User: The target is a DUF2293 domain-containing protein from Hyphomicrobiales.

Target sequence: MTTHKQRAIAKALTALLPAAPFADAEEIRRAATAPHMKHLPPTIALWLATIAYIRHTYTDYDSLRDEGYDKDSARHFTCDAINEKLAEWNATRYLDPNEREE

Starting antibody Fv, numbered sequentially along each chain: VH: QVQLVQSGAEVKKPGASVKVSCKASGYTSTIPVIHWVRQAPGQGLEWMGRINIIIGKTKYAPRLQDRVTMTRDTSTSTVYMELSSLRSEDTAVYYCARGSVQRLLTIAYWGQGTTVTVSS VL: DVVMTQSPLSLPVTLGQPASISCKSSQSLQKAPRIYMLNWFQQRPGQSPRRLIYEASNRDSGVPDRFSGSGSGTDFTLKISRVEAEDVGVYYCMQSLQLPFTFGQGTRLEIK

This is the structural model for those sequences.
Amino acid sequence: MTTHKQRAIAKALTALLPAAPFADAEEIRRAATAPHMKHLPPTIALWLATIAYIRHTYTDYDSLRDEGYDKDSARHFTCDAINEKLAEWNATRYLDPNEREE
Amino acid sequence: QVQLVQSGAEVKKPGASVKVSCKASGYTSTIPVIHWVRQAPGQGLEWMGRINIIIGKTKYAPRLQDRVTMTRDTSTSTVYMELSSLRSEDTAVYYCARGSVQRLLTIAYWGQGTTVTVSS
Amino acid sequence: DVVMTQSPLSLPVTLGQPASISCKSSQSLQKAPRIYMLNWFQQRPGQSPRRLIYEASNRDSGVPDRFSGSGSGTDFTLKISRVEAEDVGVYYCMQSLQLPFTFGQGTRLEIK
């Protein structure tokens, strides 16, 4: 990951999640700079990392998958929880509950 | 705003069974799990188990797993808890409970409780 | 099973004074950095329990700001900054990290 891309992600993170706690923001930044993300534009990498982090950390998504729900169902049940956390962090972008996340 | 409404009080003799219902009113698509917790008179709270209302999976407390059965009726959004081989120490208020938006599989909101009295 | 130990079990308090309730778990309740699966419930006389605090420090909607939760790892505290008459009841901590969910013994708060 280039230094320019890392700086762009850090700037985009501050704009996207201005009230996120430092520890959460650091986990999201690290995930957005992971090697498998390097082909993505910074704002897209950051968004995907943000949603994945909140979903696995602040919702019961993984437990729902262990119960036997498929990805679409587990994402459906946890969408409101993700948006509530985003609102708590004063985020500038939210999940659309009617939009697929493939 | 979602309410859990439980069936009425029961009086049973030792050795009998009791079946308590819990109906979720409101947005049932957001309540995948109902827990059961009981409270003996003047005592604390004991988790009994949980049931996934949509897929029917159950998990029971090890102390009760031989005597407790939980079932559901998806058409009415109702779950049932049946406790068999009742003893006097099963006298308690039985609560159903559900999670919240933040964590769907935890305990956040409680039903009104159902008093079960086991006496000879 | 995770053992939850509350202290004190009886807490007489003067109206308007602070109250503090301790809850200790036999193992860490950490789910993730800064996330502890510890809940506080209030049970008023003759009523069902009501959740006050989730994940150690988050107040539920409608819970007065005089209630606060804190702690980490195995040691947690519920505080009431100024006790009011309607706060009379029994307070329970509960771990929700693993099944079976387990509760503390309860703390009875009474007005002197």

Advisor: All the structures and binding effects here are computed predictions, not measurements.

User: Does Q to R at heavy-chain position 102, with E to W at light-chain position 55, strengthen or weaken the complex?

Advisor: It greatly weakens the predicted complex. Heavy-chain R102 trades a hydrogen bond to target E84 for a salt bridge, and light-chain W55 rests against target Y58. However, heavy-chain R103 loses its hold on target T57, Y58 and T59. The starting design stays.

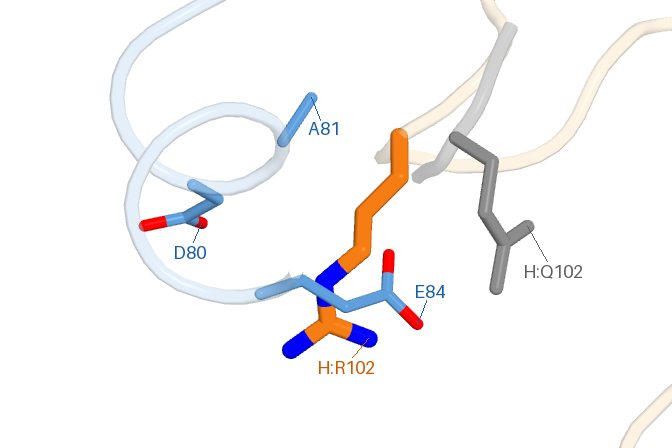
Q to R at heavy-chain position 102 (old side chain gray, new orange), with target D80, A81 and E84 (blue). In every panel, a dashed line is a polar contact in that particular model; only those that persist from model to model count as bonds in the text.

User: Is the mutant with only Q to R at heavy-chain position 102 a stronger or weaker binder than the starting design?

Advisor: Stronger, by prediction, so the edit is kept. Glutamine hydrogen-bonds to target E84, whereas arginine forms salt bridges with both E84 and E88, apparently outweighing repulsion from nearby K85. This implicates the tryptophan in the previous loss.

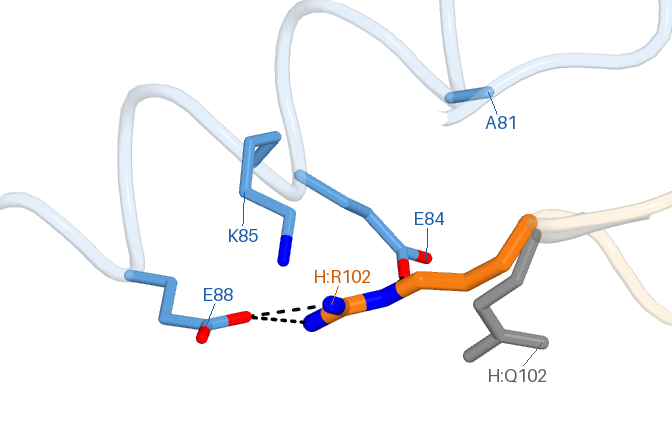
Q to R at heavy-chain position 102, with target E84, K85 and E88.

User: Do T to N at heavy-chain position 30 and I to V at heavy-chain position 54 make a poorer binder than the best design so far?

Advisor: No, an equivalent one in the predictions, and neither is kept. Position 30 still only grazes the target, while position 54 shifts its packing from target F77 to Y69.

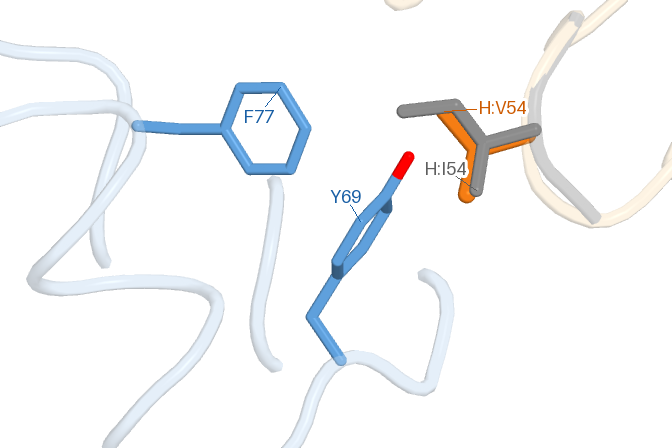
I to V at heavy-chain position 54, with target Y69 and F77.

User: What happens to binding with N to L at heavy-chain position 52?

Advisor: Predicted binding drops sharply, so asparagine stays. Its amide hydrogen-bonds to target E67 and Y69, while leucine merely lies against E67. Losing those polar bonds is the likely cost.

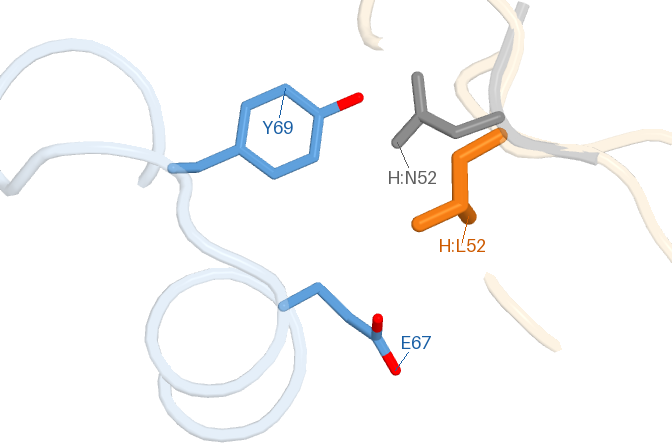
N to L at heavy-chain position 52, with target E67 and Y69.

User: Is the binder worse after E to D at light-chain position 55?

Advisor: Yes, it is predicted to bind worse, so glutamate stays. The shorter side chain loses a faint contact with target Y58, and heavy-chain R103 loses contacts with target T57, Y58 and D60. The tryptophan mutant also disturbs R103, suggesting that glutamate helps position it.

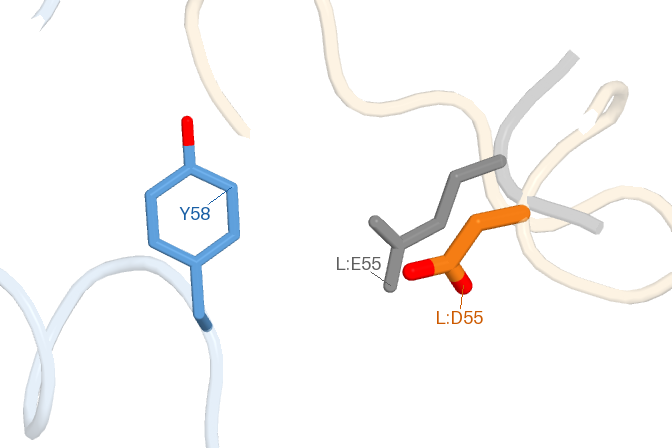
E to D at light-chain position 55, with target Y58.

User: Does A to H at light-chain position 32 strengthen or weaken the complex?

Advisor: It strengthens the modelled complex and is carried forward. Alanine hardly reaches target T57. Histidine packs against it and hydrogen-bonds to the backbone of target H56, while light-chain R34 gains a hydrogen bond to target Y53. Together these probably anchor the loop.

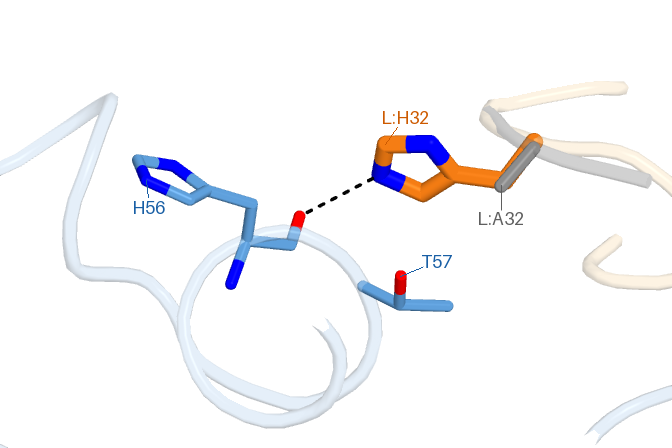
A to H at light-chain position 32, with target H56 and T57.

User: Is the mutant with T to F at heavy-chain position 30 stronger or weaker than the best design so far?

Advisor: Neither, it is predicted to be about on par and is set aside. Threonine packs against target F77 in the current design, and the larger ring only brushes it.

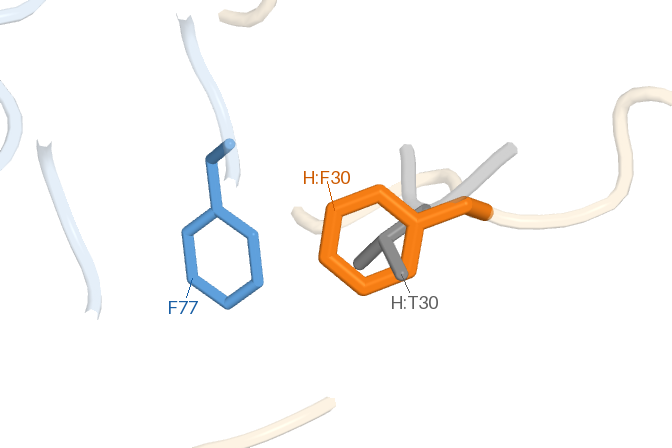
T to F at heavy-chain position 30, with target F77.

User: Is the mutant with I to Y at light-chain position 35 a poorer binder?

Advisor: Yes, poorer by prediction, so it is dropped. Tyrosine retains packing with target T57 and Y58 and adds a hydrogen bond to the T57 backbone. But light-chain H32 loses its bond to target H56, and heavy-chain R103 its packing against target D60. The ring may crowd its neighbors.

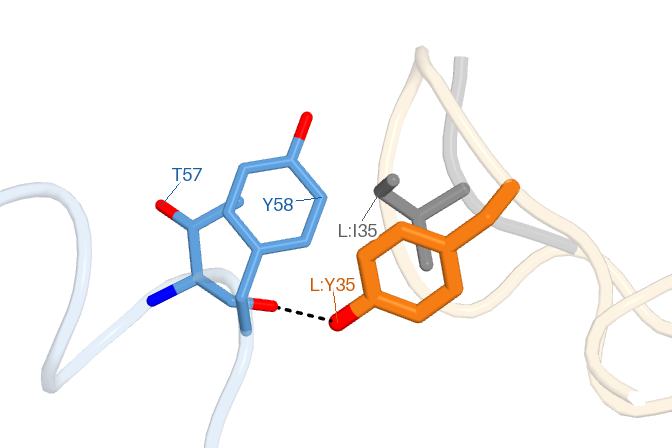
I to Y at light-chain position 35, with target T57 and Y58.

User: What happens with R to K at heavy-chain position 103 plus R to I at light-chain position 34?

Advisor: Computed binding falls steeply, so both arginines stay. Heavy-chain R103 pairs with target D60 and hydrogen-bonds to the T57 and T59 backbone, while light-chain R34 pairs with target D24. The mutant cannot be reliably placed on the target, and neither edit can be blamed alone.

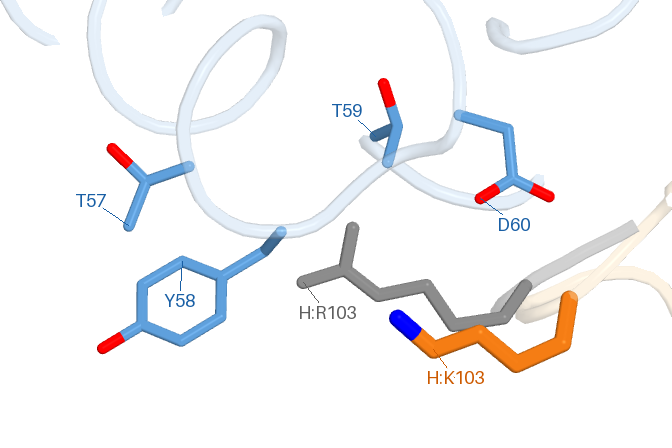
R to K at heavy-chain position 103, with target T57 through D60.

User: Is the binder worse after L to D at heavy-chain position 104?

Advisor: Yes, far worse in the predictions, so leucine stays. It packs against target F77, and its backbone hydrogen-bonds to target D60. No trustworthy bound structure emerges for aspartate, but a negative charge plausibly suits neither an aromatic surface nor an acidic neighbor.

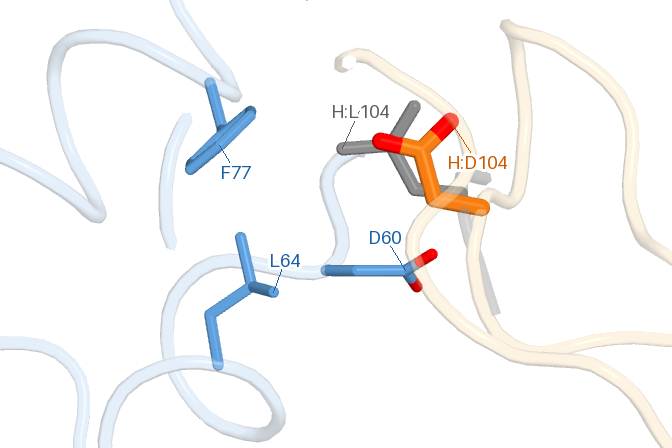
L to D at heavy-chain position 104, with target D60, L64 and F77.

User: Does N to D at heavy-chain position 52, with I to V at light-chain position 35, strengthen or weaken the complex?

Advisor: The pair is predicted to strengthen it, and both are kept. Aspartate retains the hydrogen bond to target Y69 but loses the one to E67, now a like-charged neighbor. Heavy-chain K59 gains a salt bridge with that glutamate, perhaps compensating. Valine still packs against target Y58 but leaves T57. Neither edit can be credited alone.

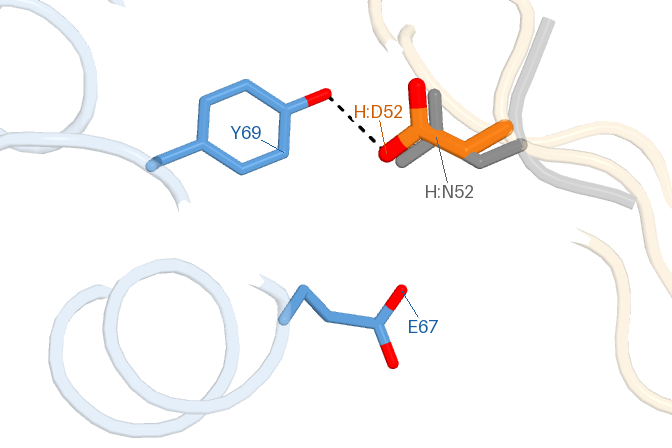
N to D at heavy-chain position 52, with target E67 and Y69.

User: Is the mutant with L to F at heavy-chain position 104 stronger or weaker than the best design so far?

Advisor: Weaker, as modelled, so leucine remains. Phenylalanine touches target D60, L64 and T78 as well as F77, but heavy-chain L105 loses contact with target L64. The site may fit leucine's shape better than a bulky ring.

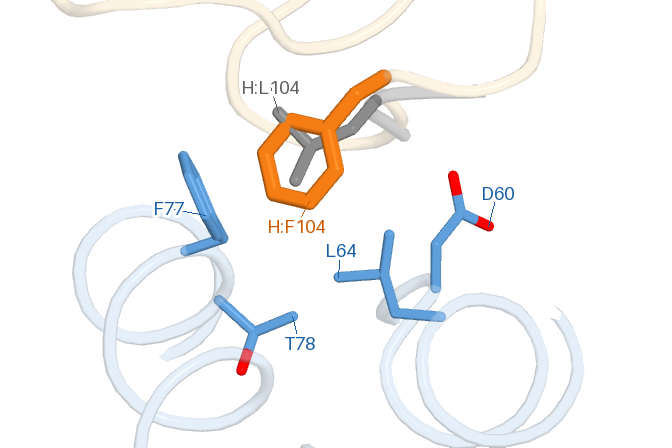
L to F at heavy-chain position 104, with target D60, L64, F77 and T78.

User: Does I to V at heavy-chain position 31 make a poorer binder?

Advisor: No, an equivalent one is expected, and the edit is left out. Neither side chain makes a lasting contact with the target.

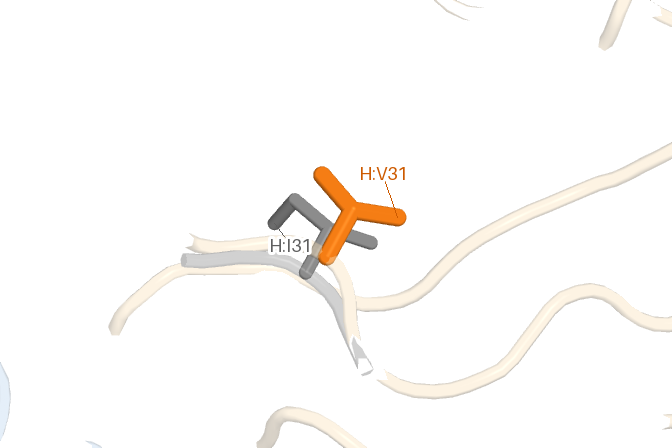
I to V at heavy-chain position 31, with no target residue close enough to draw.

User: What happens with Y to F at heavy-chain position 27 plus L to I at heavy-chain position 105?

Advisor: Predicted binding stays put, and neither is adopted. Position 27 has no steady target contact either way. Isoleucine gives up packing against target S63 and L64 but preserves its backbone hydrogen bond to D60.

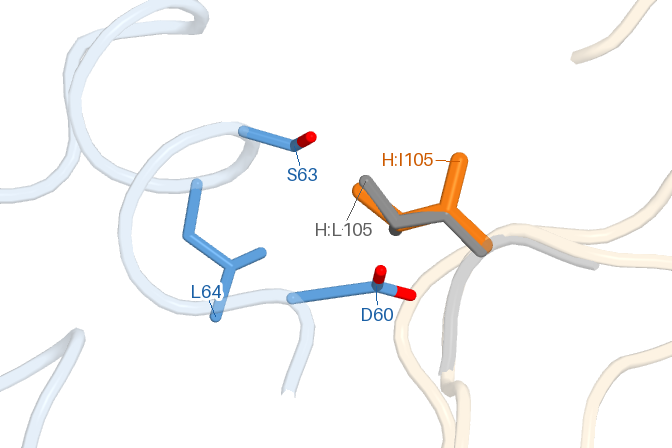
L to I at heavy-chain position 105, with target D60, S63 and L64.

User: Is the binder worse after D to W at heavy-chain position 52?

Advisor: Yes, it is computed to bind worse, so aspartate stays. Tryptophan lies against target L64, E67 and Y69 but loses the Y69 hydrogen bond, as leucine does. Heavy-chain I54 and I55 also lose packing, which suggests crowding.

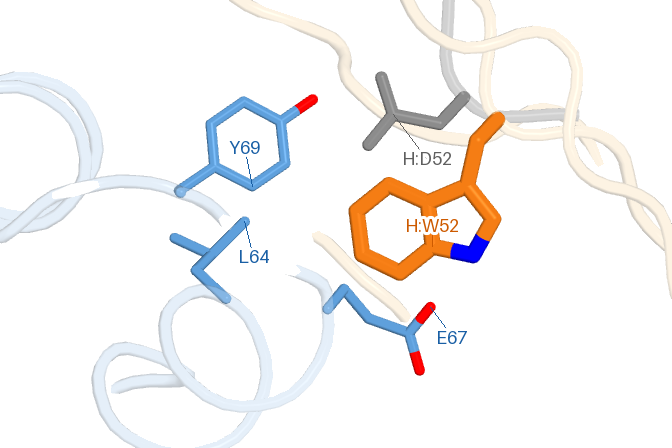
D to W at heavy-chain position 52, with target L64, E67 and Y69.

User: Does L to R at heavy-chain position 105 strengthen or weaken the complex?

Advisor: It does neither in the predictions and is not kept. Arginine adds a hydrogen bond to target S63 and a salt bridge with target E67. Heavy-chain K59 loses its own bridge to that glutamate, so the changes may cancel.

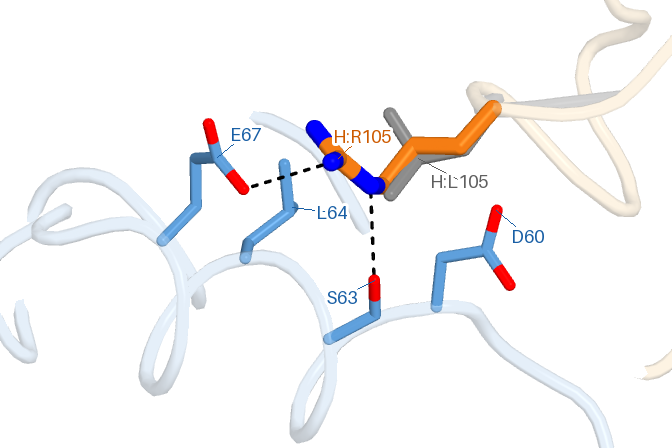
L to R at heavy-chain position 105, with target D60, S63, L64 and E67.

User: Is the mutant with S to V at heavy-chain position 29 and P to L at heavy-chain position 32 stronger or weaker?

Advisor: Neither, its predicted binding is about level, and both edits are left out. Valine loses a glancing contact with target F77, while leucine settles against target L64 and F77. Lost packing by heavy-chain I54 and I55 may offset that gain.

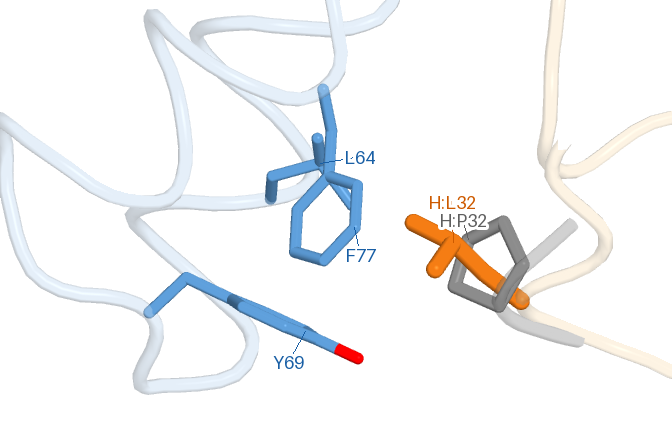
P to L at heavy-chain position 32, with target L64, Y69 and F77.

User: Which design is best overall?

Advisor: It combines heavy-chain Q to R at position 102 and N to D at position 52 with light-chain A to H at position 32 and I to V at position 35. It is predicted to bind far better than the start, with a confidently modelled interface.

Final design: VH: QVQLVQSGAEVKKPGASVKVSCKASGYTSTIPVIHWVRQAPGQGLEWMGRIDIIIGKTKYAPRLQDRVTMTRDTSTSTVYMELSSLRSEDTAVYYCARGSVRRLLTIAYWGQGTTVTVSS VL: DVVMTQSPLSLPVTLGQPASISCKSSQSLQKHPRVYMLNWFQQRPGQSPRRLIYEASNRDSGVPDRFSGSGSGTDFTLKISRVEAEDVGVYYCMQSLQLPFTFGQGTRLEIK

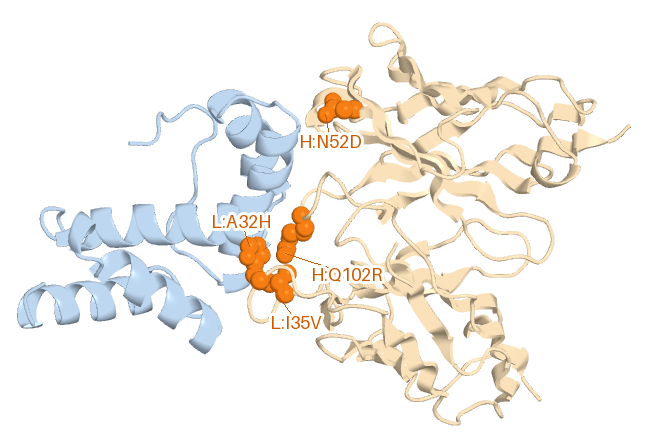
The final complex, with the target pale blue, the binder pale orange and the changed side chains as orange spheres.

User: What does this target want from a binder?

Advisor: The predictions favor positive side chains facing its acidic residues: heavy-chain R102 at target E84 and E88, heavy-chain R103 at target D60, heavy-chain R50 and K59 at target E67, and light-chain R34 at target D24.

They also favor leucine at heavy-chain position 104 against target F77, a small hydrogen-bonding residue at heavy-chain position 52 for target Y69, and light-chain H32 reaching the target H56 backbone. Near target Y58, they prefer a compact aliphatic residue at light-chain position 35 and glutamate at light-chain position 55. Heavy-chain position 105 tolerates leucine, isoleucine or arginine, each bonding to target D60 through its own backbone, and the edits tried at heavy-chain positions 27 to 32 make little difference.

They disfavor aromatic bulk at heavy-chain positions 52 and 104 or light-chain positions 35 and 55, leucine at heavy-chain position 52, an acid at heavy-chain position 104, and replacing heavy-chain R103 and light-chain R34 together. Added contacts tend not to help when neighboring residues lose theirs.